Client: A phenylalanine, flanked by an arginine and an aspartate, stands out at this site on tRNA pseudouridine synthase A from Cytophagales. I have a helical minibinder to discuss.

The target is: MRYFLDISYNGTNYHGWQIQPNAHTVQAEIQSALSKMLRAETAIVGSGRTDTGVHAKKQVAHFDVVQSWEPSQLTYKLNAILPNDVVINKVHLVKDDAHARFDAVERGYEYFLRMERSPFGLQESLYVPYKLDVELMNQAASKLIGKQDFESFSRVKTEVNNFICDLRKAEFIWRGDLLVFEVKADRFLRGMIRALVGTLIDVGRGKLTPEDFVNIINAKDRKAAGKAAAPHGLFLTQVDYPEDIYLDFGEGKR

The starting binder is: ESAETRRLKAQIAAVRREIGAAYRRVKAVGEDNSEGLHFELQELYKELRRLRAQLKAAEARDA

Co-folded model of the target and the binder:
């Protein structure tokens, strides 16, 4: 039987999502809790990696188990074991070939900028101690929309050299005193959003024009883009799947 | 069973075999070296979903 976990975490005290030697990671915490609860070594597979200090409102992972479990019971039991900075929001029974990474059809992130100094939210927003021209930033960000080569914003070489992403939303909006970059795509490259935000901050400061930003996209060279923004402002907020992967549990249908 | 339904089932089986081969390659190179294979897998899953939708429609027409 396969289940999806819908997960929130504060990344501040973790070395990212992905298990690695000699590092405290979110994946490791959840695998440990699952293995303890199920009394069997149980691996999970996440929808994607998040860097050290990056947060999630919705990360998704799948696991397999032989015995059937009631999803709300799994949610309750896991949350009783997990530390306060990792929360299971919901458990779903899914098709046995549903894949948390490869069946995802859209991912969304939010990056939080704080324009005024505050002693609150220090680990969940980036303080920017200067004025930003948000209208210019949004003019530049509008050029990200569509299916394009985003090599200029990728940290990671790939064996296939495929940097094509389909960006469906990219805009800065005000939420109270926070300036939030909302971005959605079919997929993102490693480090892409932090590189985008860092470069768009340079637009907002007047160091780059919107035309310079387009030239950076077309350069297909990470060295053309700006310095990556800090990780603590970044939240994974959305991972969407086709509705047909979800199975009913407890409604008399499996 | 229509020839369309039979053709779609064969295409789905072929894509599932490619997915299996790609998973074996991911295991062989390790997670840190598999970003390109993960993008290939994402495209294969997209194609599989497309073919399954076409099969559902074809089976409805055959009924």

Consultant: Nothing here is measured: the structures are computed, and each effect on binding reflects how a prediction model judges the interface.

Client: What does the binder mutant Glu31→Asp/Ala53→Arg do, in the loop and second helix?

Consultant: The starting binder has no reliable pose, so its contacts are unknown. The pair is predicted to strengthen binding. Asp31 forms salt bridges with target Arg49 and Arg101, and Arg53 with target Asp244. Either charge match may help, and this becomes the parent sequence.

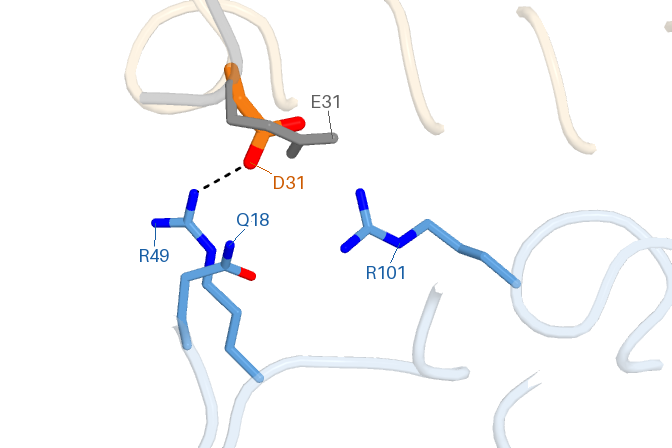
Glu31→Asp, with the old side chain gray, the new one orange, and target Gln18, Arg49 and Arg101 blue. Here and below, any dashes link polar atoms that lie close in one sampled model; some don't hold up in repeat predictions, and the text doesn't count them.

Client: And Glu35→Asp/Arg53→Phe, both in the second helix?

Consultant: Glu35 touches target Glu159, Val160 and Arg190, while Arg53 pairs with target Asp244. Predicted affinity decreases sharply, leaving no dependable pose. The shorter acid or the lost positive charge could be responsible.

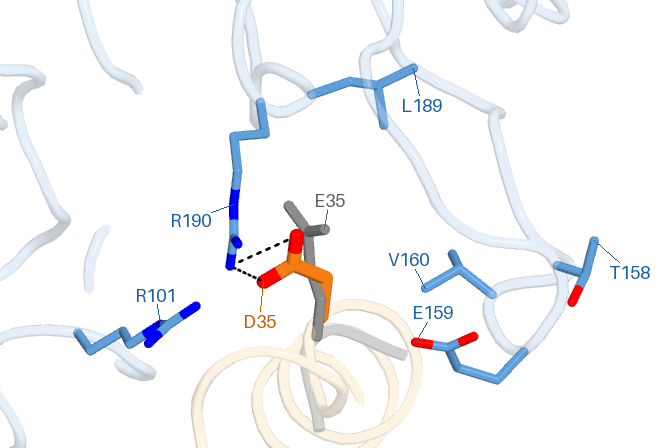
Glu35→Asp beside target Glu159, Val160 and Arg190.

Client: What about Leu37→Tyr/Arg49→Lys on that helix?

Consultant: Leu37 has no lasting contact, while binder Arg49 bridges target Asp97 and Asp103. This mutant is predicted to bind much worse. Its placement is uncertain; lysine may fail to span both acids, but the tyrosine could also matter.

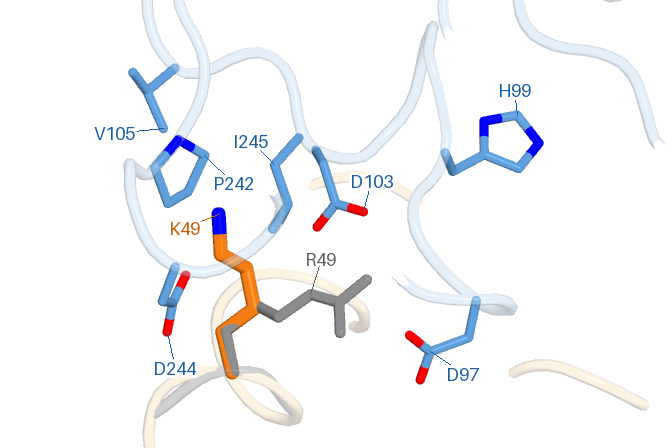
Arg49→Lys laid onto the earlier pose, near target Asp97 and Asp103.

Client: Arg53→Val by itself?

Consultant: Replacing the partner of target Asp244 is predicted to be deleterious. No clear pose emerges, suggesting that the salt bridge helps position the binder.

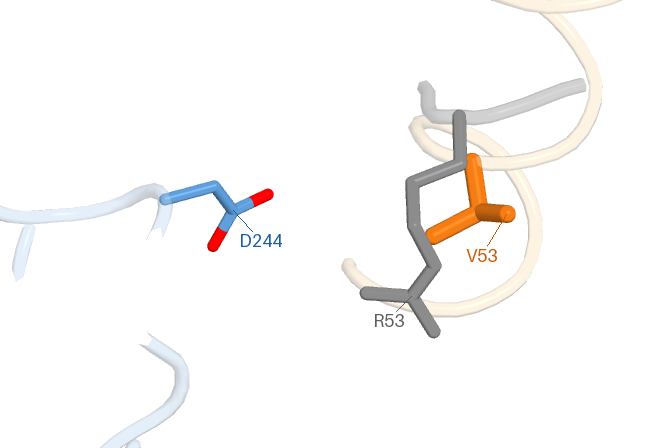
Arg53→Val beside target Asp244.

Client: How does Leu37→Lys/His38→Trp fare?

Consultant: Leu37 lacks a steady partner, but its neighbor His38 hydrogen-bonds to target Arg101 and rests against it and the target's phenylalanine, Phe102. Predicted affinity decreases. The binder has no settled position, perhaps because tryptophan is too bulky or lysine adds unwelcome charge.

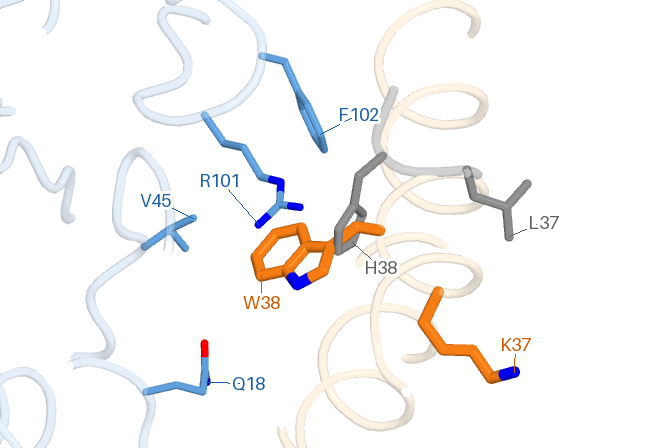
Leu37→Lys/His38→Trp near target Arg101 and Phe102.

Client: And Tyr23→Met in the first helix?

Consultant: Tyr23 hydrogen-bonds to target His99 and leans on Phe102. The mutant is predicted to bind better and becomes the parent sequence. Met23 keeps the Phe102 contact without the hydrogen bond, so a flexible, nonpolar chain may fit that ring more comfortably.

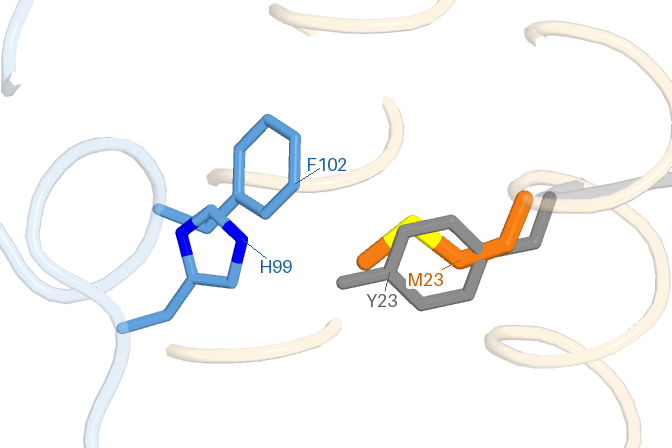
Tyr23→Met beside target His99 and Phe102.

Client: What happens with Phe39→Asp in the second helix?

Consultant: Phe39 lies against target Arg187 and Leu189. The substitution is predicted to weaken binding greatly. Asp39 pairs with Arg187, but contacts rearrange elsewhere, and binder Asp31, Glu35 and Gln42 each lose a polar link. A salt bridge apparently cannot replace the ring's packing.

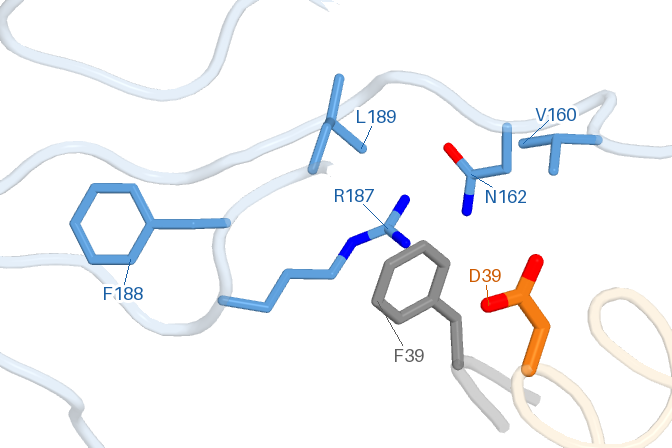
Phe39→Asp near target Arg187 and Leu189.

Client: Asp32→Asn/Leu41→Phe?

Consultant: Asp32, in the loop, pairs with target Arg49, and Leu41, in the second helix, touches target Phe102. Predicted affinity decreases steeply, with no trustworthy pose. Lost charge and crowding are both plausible causes.

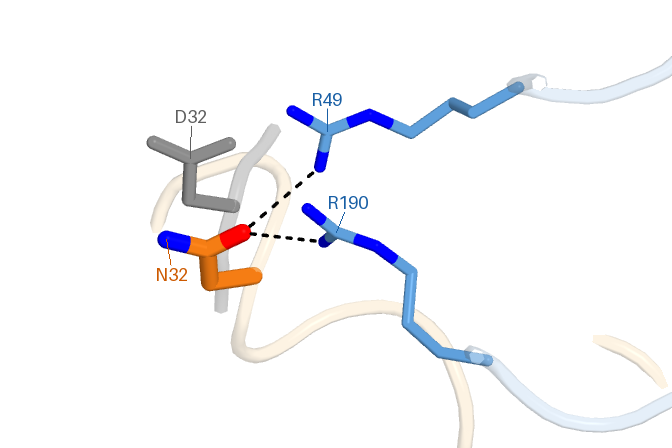
Asp32→Asn near target Arg49 and Arg190.

Client: What does Glu35→Gln do?

Consultant: Glu35 hydrogen-bonds with target Glu159 and Arg190 through backbone atoms, and nestles against Val160 and Arg190. The change is predicted to be neutral, and the parent sequence stays. Gln35 retains only the Val160 contact, so the negative charge seems dispensable.

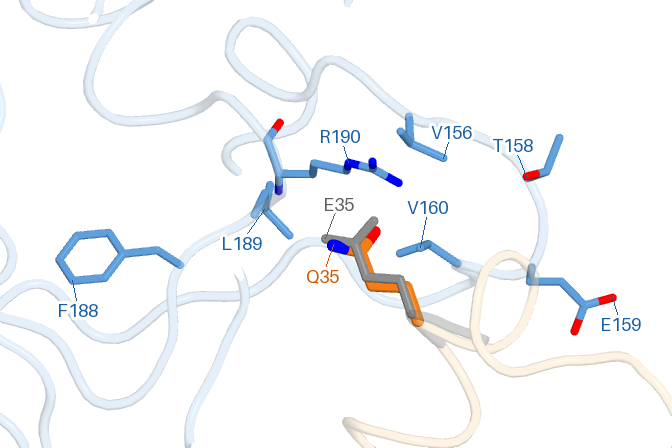
Glu35→Gln among target Glu159, Val160 and Arg190.

Client: And Glu35→Arg?

Consultant: Starting from those same contacts, this is predicted to be strongly deleterious. Arg35 meets target Thr158, the binder shifts, and its Asp31, Phe39 and Gln42 lose contacts despite gains elsewhere. This spot probably tolerates a neutral chain of glutamate's size better than a longer, positive one.

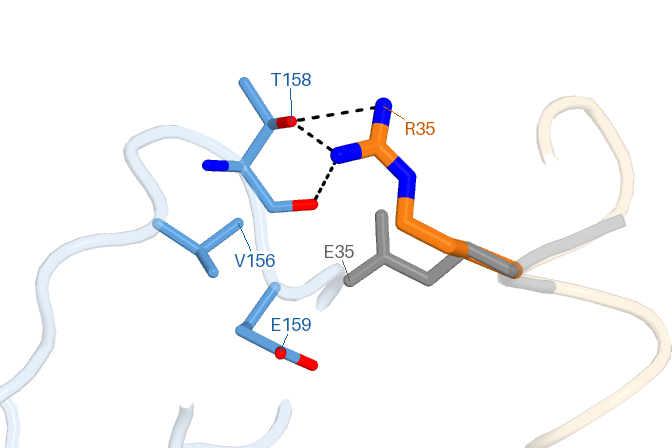
Glu35→Arg near target Thr158 and Glu159, with the old binder laid onto the new pose.

Client: How about Met23→Ala?

Consultant: Met23 rests on target Phe102. The mutant is predicted to bind far worse. Alanine makes no consistent contact, presumably being too short to reach the ring.

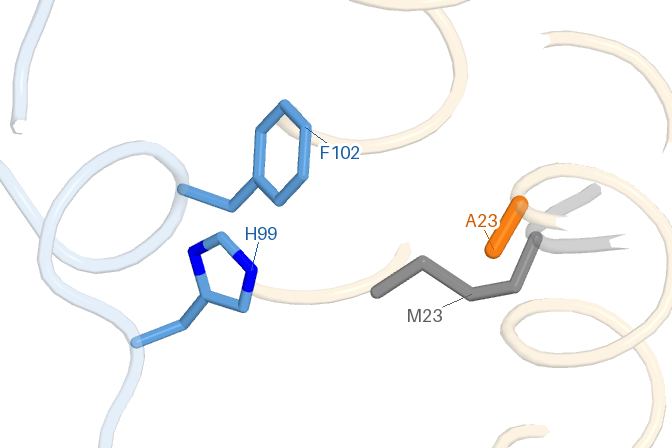
Met23→Ala beside target His99 and Phe102.

Client: His38→Tyr/Tyr45→Asp, along the second helix?

Consultant: His38 engages target Arg101 and Phe102, and Tyr45 covers target His99 and Phe102. Together the substitutions are predicted to weaken binding severely. No pose is reliable; both alter the surroundings of Phe102, so either could be at fault.

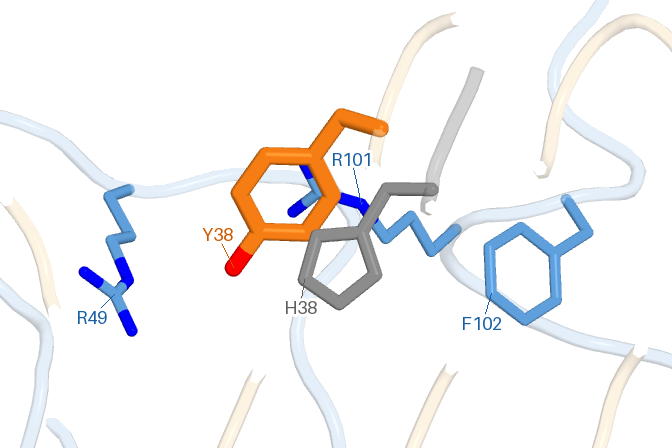
His38→Tyr near target Arg49, Arg101 and Phe102.

Client: What of Met23→Glu?

Consultant: Again the old contact is target Phe102, and predicted affinity decreases greatly. The binder finds no definite placement, plausibly because a carboxylate is costly to bury against an aromatic ring.

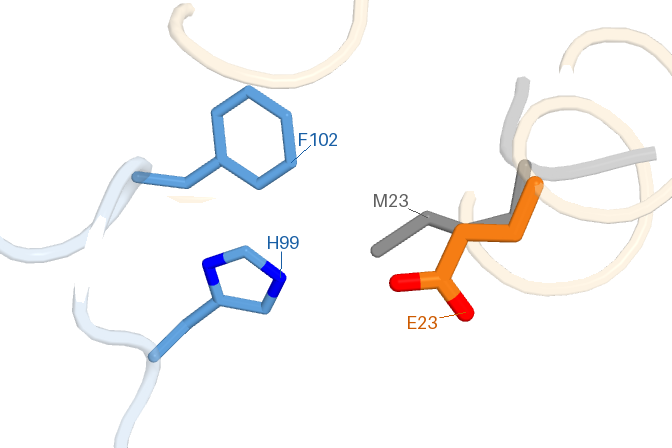
Met23→Glu beside target His99 and Phe102.

Client: And Asp31→Trp/Arg49→Leu?

Consultant: Asp31 pairs with target Arg49 and Arg101, and the binder's own Arg49 with target Asp97 and Asp103. This is predicted to bind worse. Trp31 touches target Val45, Arg101 and Phe102, and Leu49 meets target Pro242, but that packing seems not to repay the lost salt bridges.

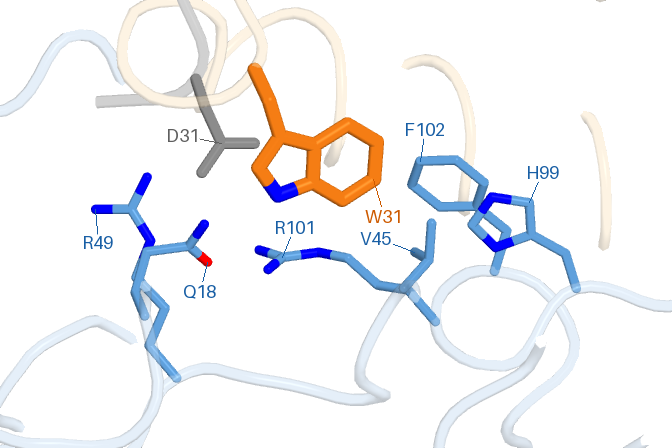
Asp31→Trp near target Val45, Arg49, Arg101 and Phe102.

Client: How does Phe39→Gln/Gln42→Arg compare?

Consultant: Phe39 sits against target Arg187 and Leu189, and Gln42, a turn along, hydrogen-bonds to the backbone of target Asp186. The pair is predicted to be deleterious. In a shifted pose, Gln39 bonds to target Asn162, while Arg42 touches target Phe102 and lies close to Arg101 and Arg187. Repulsion and the missing ring may both count.

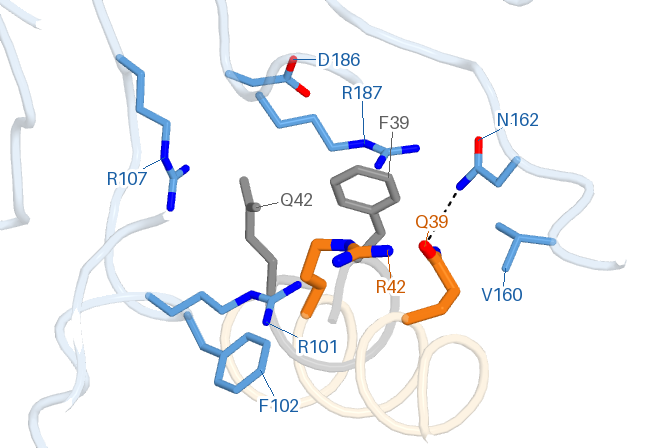
Phe39→Gln/Gln42→Arg near target Arg101, Asn162, Asp186 and Arg187.

Client: What about Arg52→Glu, farther along that helix?

Consultant: Arg52 forms a salt bridge with target Asp97. Predicted affinity increases greatly, making this the parent sequence. Glu52 pairs with target Lys95, though it sits near Asp97, and binder Arg53 now also presses against target Asp244. An acid may balance the charge between binder Arg49 and Arg53 better.

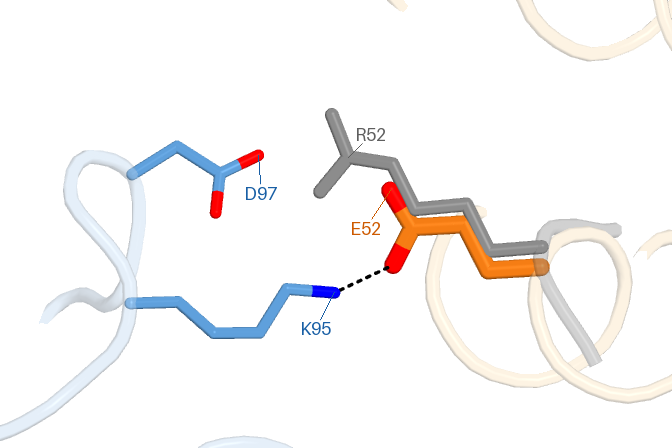
Arg52→Glu beside target Lys95 and Asp97.

Client: And Phe39→Gln/Gln42→Arg on this parent sequence?

Consultant: Here Phe39 also touches target Val160, and Gln42 also bonds to the backbone of target Ala104. The pair is again predicted to weaken binding. Gln39 bonds to target Arg187, and Arg42 pairs with target Asp186 but lies near Arg107 and Arg187. Binder Glu35 trades hydrogen bonds for a salt bridge. Lost packing and repulsion remain likely explanations.

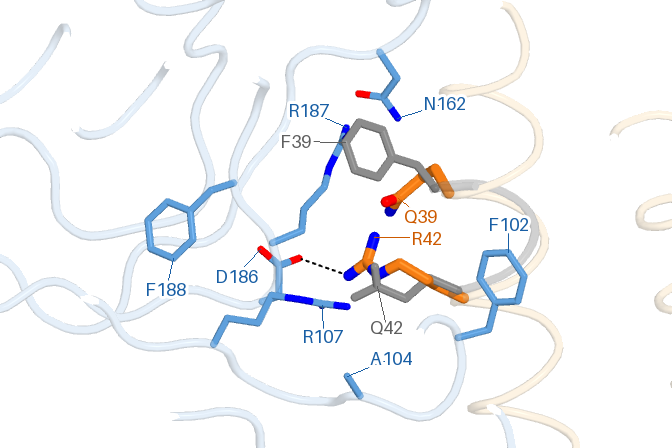
Phe39→Gln/Gln42→Arg near target Arg107, Asp186 and Arg187.

Client: Ser34→Ala/Glu35→Gln, where the second helix begins?

Consultant: Ser34 only grazes target Glu159, while Glu35 contacts target Thr158, Glu159, Val160 and Arg190. The mutant is predicted to be neutral and is not carried forward. Ala34 has no stable partner, Gln35 keeps only Val160, and binder Gly36 and Phe39 lose contact with that target loop, suggesting those links contribute little.

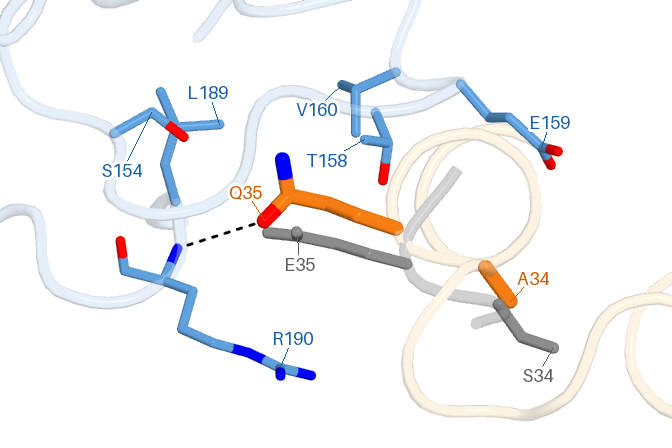
Ser34→Ala/Glu35→Gln near target Thr158, Glu159, Val160 and Arg190.

Client: Which design comes out best overall?

Consultant: The one carrying Tyr23→Met/Glu31→Asp/Arg52→Glu/Ala53→Arg, which is predicted to bind far better than the start, with a confidently modelled interface.

Its sequence is: ESAETRRLKAQIAAVRREIGAAMRRVKAVGDDNSEGLHFELQELYKELRRLERQLKAAEARDA

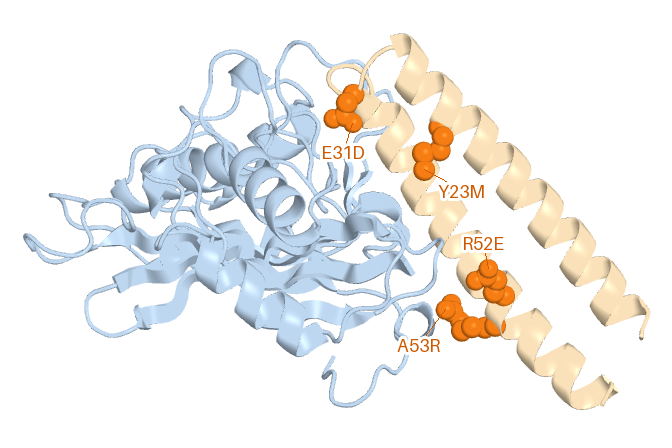
The final complex, with the target pale blue, the binder pale orange and side chains that differ from the start as orange spheres.

Client: So what does this target want from a binder?

Consultant: The predictions favor snug packing around target Phe102, supplied by binder Met23, His38, Leu41 and Tyr45. At position 23, methionine does better than tyrosine and far better than alanine or glutamate; the other three change only in pairs, so their roles are less certain. Binder Phe39 provides a second nonpolar patch, against target Val160, Arg187 and Leu189.

Around that core, they favor matched charges: binder Asp31 and Asp32 toward the target's arginines, binder Arg49 toward target Asp97 and Asp103, Glu52 toward target Lys95, and Arg53 toward target Asp244. Single substitutions support the last two. Binder position 35 accepts glutamate or glutamine, and Gln42 suits the nearby target backbone.

The predictions argue against acids at 23 or 39, arginine at 35 and possibly 42, and trading the outer salt bridges for hydrophobic side chains.